Biochemist: The site on ribosome-binding factor A from Candidatus Peregrinibacteria mixes greasy helical surface with charged side chains. How does a 69-residue minibinder cover one while accommodating the other?

The target: MSKRPKMLASVIRDIISPVLRECPQECGIVSMTEVDVSDDFSHATIYISSFKETEVAIKYLKKRIPFLQRQVGAINRSRVPALRFKADERTERGNRIDELLR

The starting binder: LSKETKFQIYLLRNFRNIAQDFITEDEGEIREARRAGGSEEEIREKEREIREFQRDIRNFDRLIRKLEQ

Co-folded model of the target and the binder:
């Protein structure tokens, strides 16, 4: 990512981070592993990892999208991308030995 | 100040810091490009980007002042 999408990704990360703590307790610790902002700023994909029940965390976070979009819009005058939450499949598979060989 | 307003100020300060960090990074990249005989077009593009981030910082500062009133 170039610097302007990276800045927006950092903005989105800061806005979303407190909401991760609102996920249902059955998910355990919920974290963002990556925020990817498309080159035209039309979409931002937030990759989520959790100790368990990641689909439950994503379902909850999807309900919060309208609130999160308003927070981004109140702060970033230039663009408000469509937010998308996805499970980070790499993190769930990240302990395999062959990942150490990248 | 309300809890929401305080959070908005906190976010704006964070965004301001991020923009400043990218300016510092661009300044370092310009110095390295000049040392290595890099493209003048690349340097001009980074200088333009610095001006854009400086404008962003001015806008964030304006918004912070407004929220603090």
């Amino acid at each position: 990512m170039s610097k302007r999408p990276k800045m927006l990704a950092s903005v989105i990360r800061d806005i979303i981070s407190p909401v991760l703590r609102e996920c249902p307790q059955e998910c355990g610790i919920v974290s963002m592993t990556e925020v990817d902002v498309s080159d035209d700023f039309s979409h931002a994909t937030i990759y989520i990892s959790s100790f368990k029940e990641t689909e439950v965390a994503i379902k909850y976070l999807k309900k919060r999208i309208p609130f999160l979009q308003r927070q981004v819009g109140a702060i970033n005058r230039s663009r408000v991308p469509a937010l998308r939450f996805k499970a980070d499949e790499r993190t769930e598979r990240g302990n395999r030995i062959d990942e150490l060989l990248r | 100040l309300s809890k929401e307003t305080k959070f908005q100020i906190y976010l704006l300060r964070n965004f301001r810091n991020i923009a400043q960090d990218f300016i510092t990074e661009d300044e370092g990249e310009i110095r390295e490009a000049r040392r290595a005989g890099g493209s003048e077009e690349e340097i001009r593009e980074k200088e333009r980007e610095i001006r854009e981030f400086q404008r962003d910082i001015r806008n964030f500062d304006r918004l912070i002042r407004k929220l603090e009133q």

Structural biologist: It presents two helices to the site. Every structure and binding outcome here is a prediction from modeled complexes, not a measurement.

Biochemist: With glutamate in place of the binder's Lys46, does it attach better?

Structural biologist: No, predicted attachment is far weaker. Lys46, on helix 2, lies near target Lys3, so reversing its charge looks attractive. Yet the mutant has no reliable pose, and the contacts don't explain why.

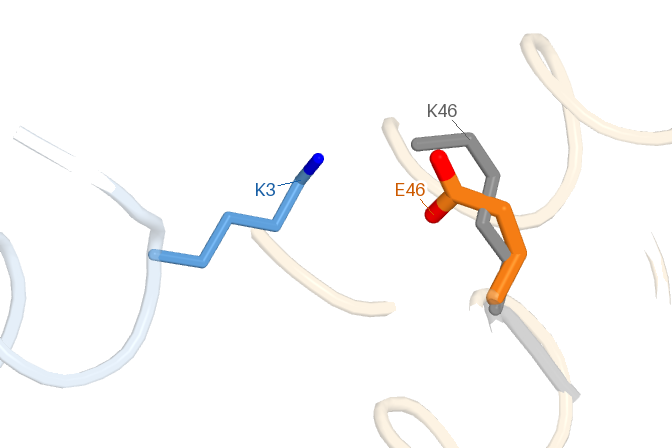
Glutamate in place of Lys46, overlaid on the baseline pose near target Lys3, with the old side chain gray, the new orange and target residues blue. These views use one predicted model apiece and draw its polar contacts as dashes; the discussion ignores those that don't recur across predictions.

Biochemist: Does tyrosine in place of Phe15 make the association less stable?

Structural biologist: No, it is predicted to be more stable. This helix 1 ring still rests on target Val11 and Ile75 and adds a hydrogen bond to target Asp14, while binder Asn14 loses its own. The hydroxyl probably suits this polar border. Tyr15 enters the baseline.

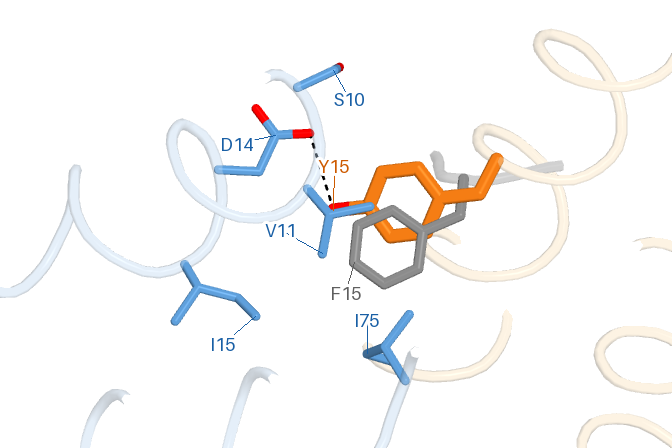
Tyrosine in place of Phe15, with target Val11, Asp14 and Ile75.

Biochemist: Is binding preserved, improved or reduced with asparagine in place of Leu12?

Structural biologist: Predicted binding is reduced. Leucine, on helix 1, packs against target Ile75, which asparagine only grazes. Binder Leu11 and Phe60 pick up Ile75, apparently without compensating. The baseline stands.

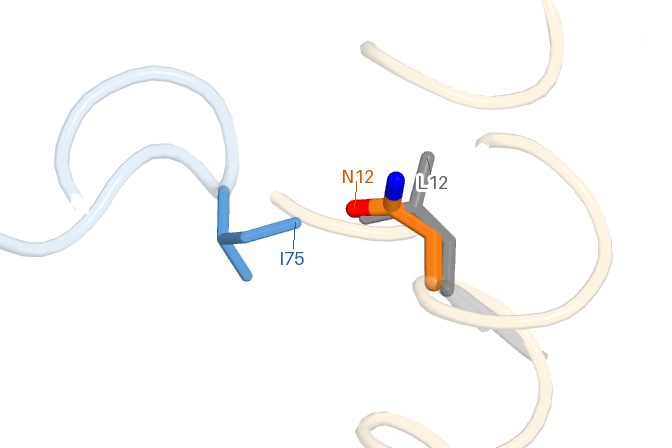
Asparagine in place of Leu12, with target Ile75.

Biochemist: Does glutamate in place of Lys66 improve attachment?

Structural biologist: No, computed attachment is about as before. Neither side chain at this helix 2 position keeps steady contact with the target. Lys66 stays.

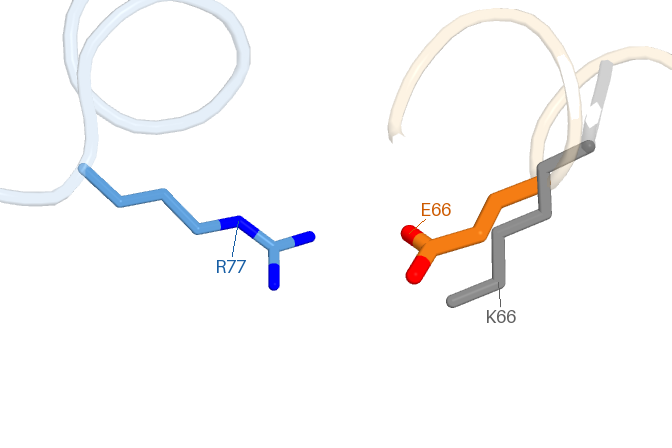
Glutamate in place of Lys66, with target Arg77.

Biochemist: Do asparagines in place of Leu12 and Leu63, with leucine in place of Glu52, destabilize the association?

Structural biologist: No, predicted stability rises, and all three join the baseline. On helix 2, Asn63 hydrogen-bonds to the backbone of target Ala74, which leucine hardly reached. Leu52 packs on target Arg4, giving up glutamate's salt bridge. Asn12 still only grazes target Ile75 and was unfavorable alone, so the gain presumably requires one or both of the others.

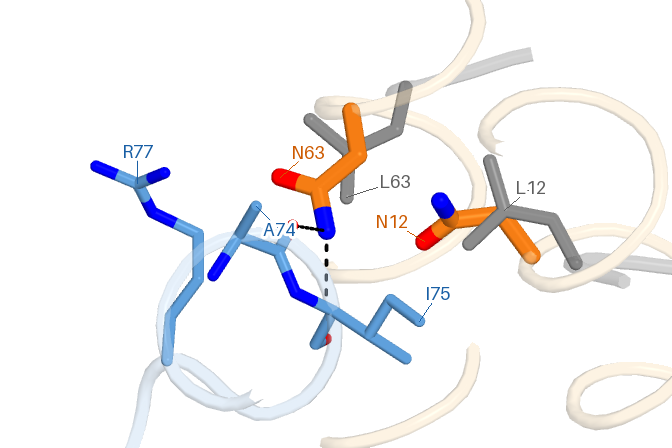
Asparagines in place of Leu63 and Leu12, with target Ala74, Ile75 and Arg77.

Biochemist: How does binding fare with tyrosine in place of Leu11, glutamate in place of Phe22 and asparagine in place of Asp26?

Structural biologist: Predicted binding is greatly reduced, with no dependable pose. In the baseline's helix 1, Leu11 lies against target Asp14 and Ile75, Phe22 against target Lys3, and Asp26 forms a salt bridge with that lysine. Crowding or lost charge pairing could contribute, but the effects are inseparable.

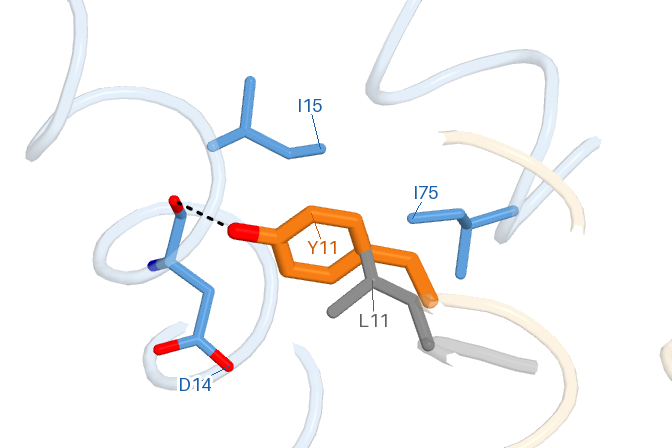
Tyrosine in place of Leu11, with target Asp14, Ile15 and Ile75.

Biochemist: Is attachment better with methionine in place of Phe22, arginine in place of Glu25 and alanine in place of Leu52?

Structural biologist: No, it is modeled as weaker, so the baseline holds. Met22 keeps contact with target Lys3, and Ala52 with target Arg4. Arg25, on helix 1, barely reaches Lys3, where glutamate packed. Repulsion is plausible, though not isolated.

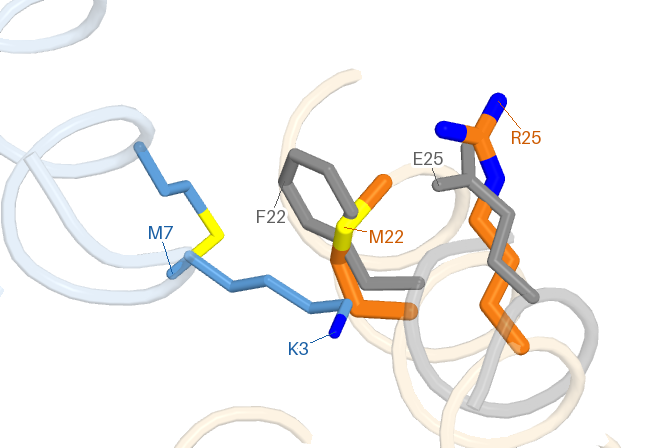
Methionine in place of Phe22 and arginine in place of Glu25, with target Lys3 and Met7.

Biochemist: Do tyrosines in place of Ile18 and Ala19 make the association less stable?

Structural biologist: Yes, far less in the prediction, which finds no convincing pose. On helix 1, Ile18 packs on target Met7 and Ala19 brushes it. Two large rings may not fit there.

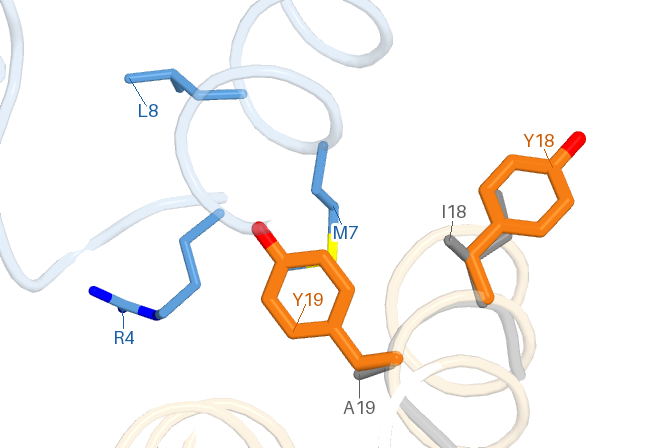
Tyrosines in place of Ile18 and Ala19, overlaid on the baseline pose near target Arg4, Met7 and Leu8.

Biochemist: Is binding preserved with aspartate in place of Tyr15 and alanine in place of Asp26?

Structural biologist: No, predicted binding falls sharply, leaving no trustworthy pose. Baseline Tyr15 hydrogen-bonds to target Asp14 and the backbone of target Ser10 and Val11. Aspartate could repel Asp14, while alanine cannot pair with target Lys3. Either might be responsible.

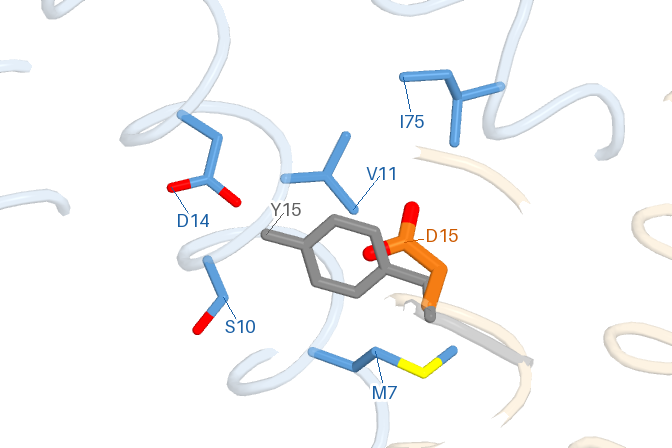
Aspartate in place of Tyr15, overlaid on the baseline pose near target Ser10, Val11 and Asp14.

Biochemist: Does the binder attach better with lysine in place of Glu29, aspartate in place of Phe53 and glutamine in place of Phe60?

Structural biologist: No, it is expected to attach far less well, and its placement is uncertain. Glu29, on helix 1, pairs with target Lys3. On helix 2, Phe53 covers target Lys3, Arg4 and Met7, and Phe60 covers Met7 and Ile75. The mutant removes both rings and the salt bridge, so blame cannot be assigned.

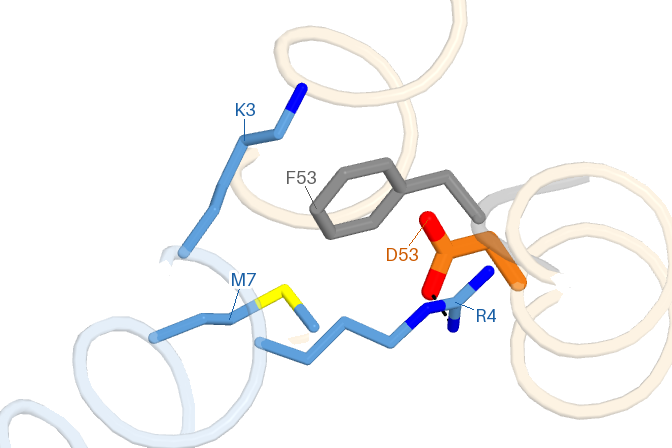
Aspartate in place of Phe53, with target Lys3, Arg4 and Met7.

Biochemist: Does glutamine in place of Tyr15 destabilize the association?

Structural biologist: No, computed stability increases, and Gln15 enters the baseline. It trades tyrosine's hydrogen bonds for one to the backbone of target Met7, and packs on Met7 and Val11. Binder Leu11 gains target Ile15, while Asn63 loses its backbone bond. A flexible amide may fit more comfortably, though the contacts don't fully explain the gain.

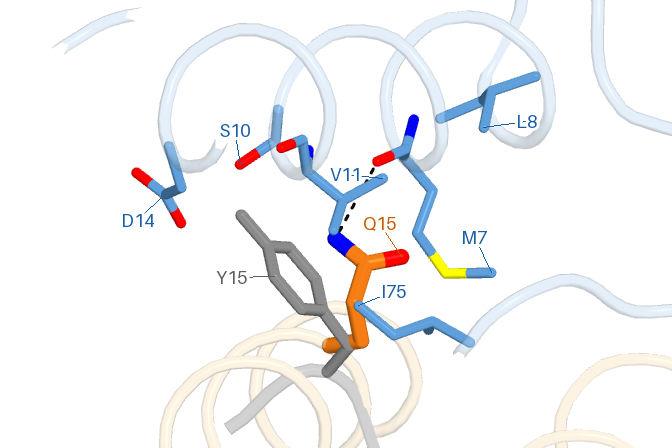
Glutamine in place of Tyr15, with target Met7, Val11 and Asp14.

Biochemist: What happens to binding with tyrosine in place of Gln15, methionine in place of Phe60 and alanine in place of Arg62?

Structural biologist: Predicted binding is reduced. Tyr15 packs only on target Val11, without glutamine's hydrogen bond. Met60 loses target Met7 and scarcely reaches Ile75. Position 62, on helix 2, has no steady contact either way. The first two are likelier causes, and the baseline stays.

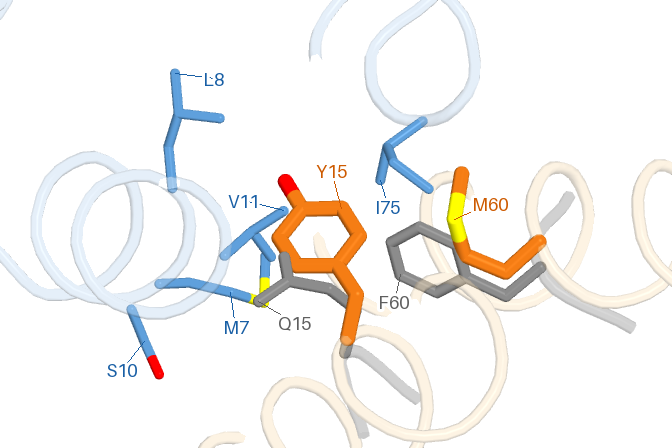
Tyrosine in place of Gln15 and methionine in place of Phe60, with target Met7, Val11 and Ile75.

Biochemist: Does phenylalanine in place of Gln15 improve attachment?

Structural biologist: No, modeled attachment weakens. The ring lies against target Ser10, Val11, Asp14 and Ile75 but cannot replace the hydrogen bond to Met7. Having also trailed tyrosine, it suggests this position favors a hydrogen-bonding group.

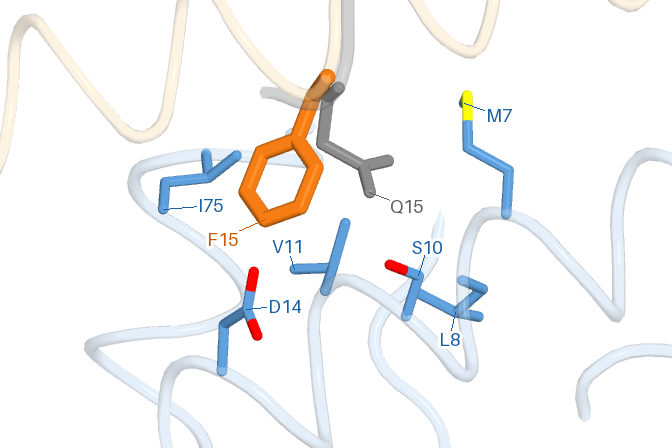
Phenylalanine in place of Gln15, with target Ser10, Val11, Asp14 and Ile75.

Biochemist: With leucine in place of Gln8 and tyrosine in place of Gln15, is the association less stable?

Structural biologist: No, it is predicted to be more stable, and both enter the baseline. Leu8, on helix 1, packs on target Gln71, Ala74 and Ile75, which glutamine only skimmed. Tyr15 hydrogen-bonds to target Ser10, Val11 and Asp14, and binder Asn12 and Asn63 both bond to target Ala74's backbone. Only Leu8 distinguishes this mutant from the earlier baseline that Gln15 displaced, so its nonpolar packing probably makes the difference.

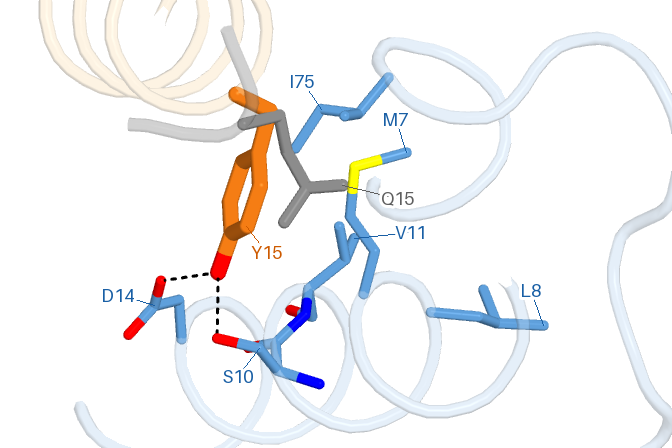
Tyrosine in place of Gln15, with target Met7, Ser10, Val11 and Asp14.

Biochemist: Is binding preserved, improved or reduced with alanine in place of Arg62?

Structural biologist: Predicted binding is preserved. Arg62 now sits near target Arg77, which alanine barely contacts. Removing the like charge brings no evident benefit, so Arg62 stays.

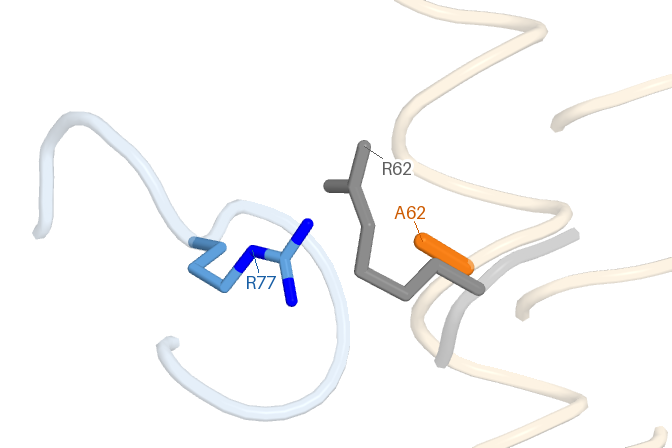
Alanine in place of Arg62, with target Arg77.

Biochemist: Is attachment better with asparagine in place of Phe22?

Structural biologist: No, it is computed to be much the same. The ring packs on target Lys3 and Met7, whereas asparagine just brushes them, so that packing seems dispensable. The baseline keeps Phe22.

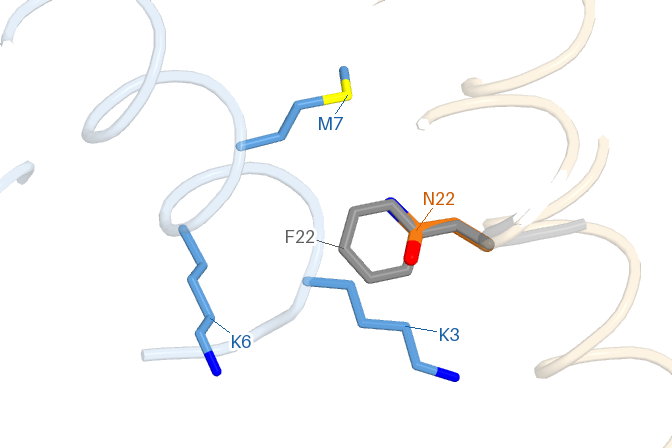
Asparagine in place of Phe22, with target Lys3, Lys6 and Met7.

Biochemist: Does tyrosine in place of Asp26 make the association less stable?

Structural biologist: Yes, predicted stability drops. Tyrosine still packs on target Lys3 but loses the salt bridge, and binder Ile18 and Glu49 lose contact with target Met7 and Lys3, respectively. The negative charge appears to matter.

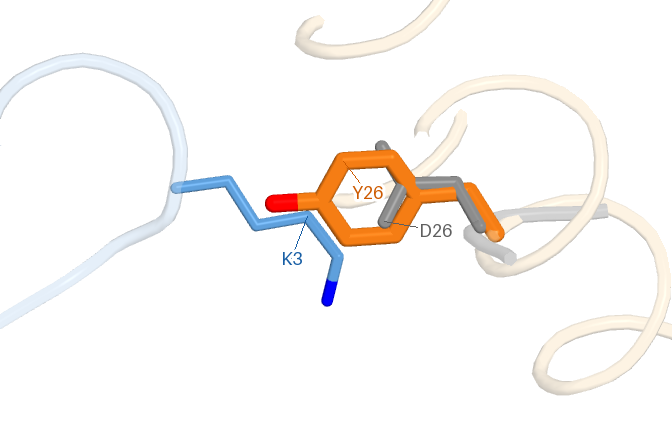
Tyrosine in place of Asp26, with target Lys3.

Biochemist: Which design comes out best?

Structural biologist: The baseline carrying Leu8, Asn12, Tyr15, Leu52 and Asn63. It is predicted to bind far better than the start, with a confidently modeled interface.

Its sequence: LSKETKFLIYLNRNYRNIAQDFITEDEGEIREARRAGGSEEEIREKEREIRLFQRDIRNFDRNIRKLEQ

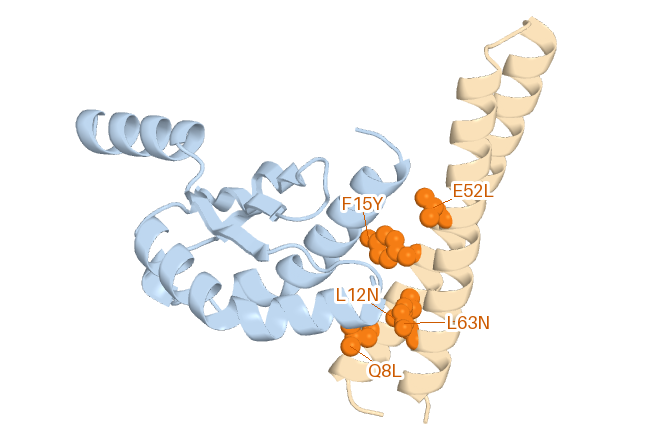
The whole final complex, with the target pale blue, the binder pale orange and side chains that differ from the start as orange spheres.

Biochemist: So what does this target want from a binder?

Structural biologist: The predictions favor nonpolar cover for target Met7, Ile15, Ala74 and Ile75, supplied by binder Leu8, Leu11, Ile18, Phe53 and Phe60, though only Leu8's contribution is isolated. Binder position 15 does best with an uncharged hydrogen-bonding side chain, tyrosine or glutamine. Asn12 and Asn63 reach the target backbone around Ala74, though Asn12 alone is unfavorable. Acids at binder positions 25, 26 and 29 pair with target Lys3, with the clearest evidence for Asp26, and binder Asp56 pairs with target Arg4.

Binder positions 22, 62 and 66 tolerate the single mutations tried. The predictions argue against phenylalanine at 15, paired tyrosines at 18 and 19, and stripping away the acids and helix 2 rings. They also disfavor glutamate at 46, however inviting that charge reversal looks.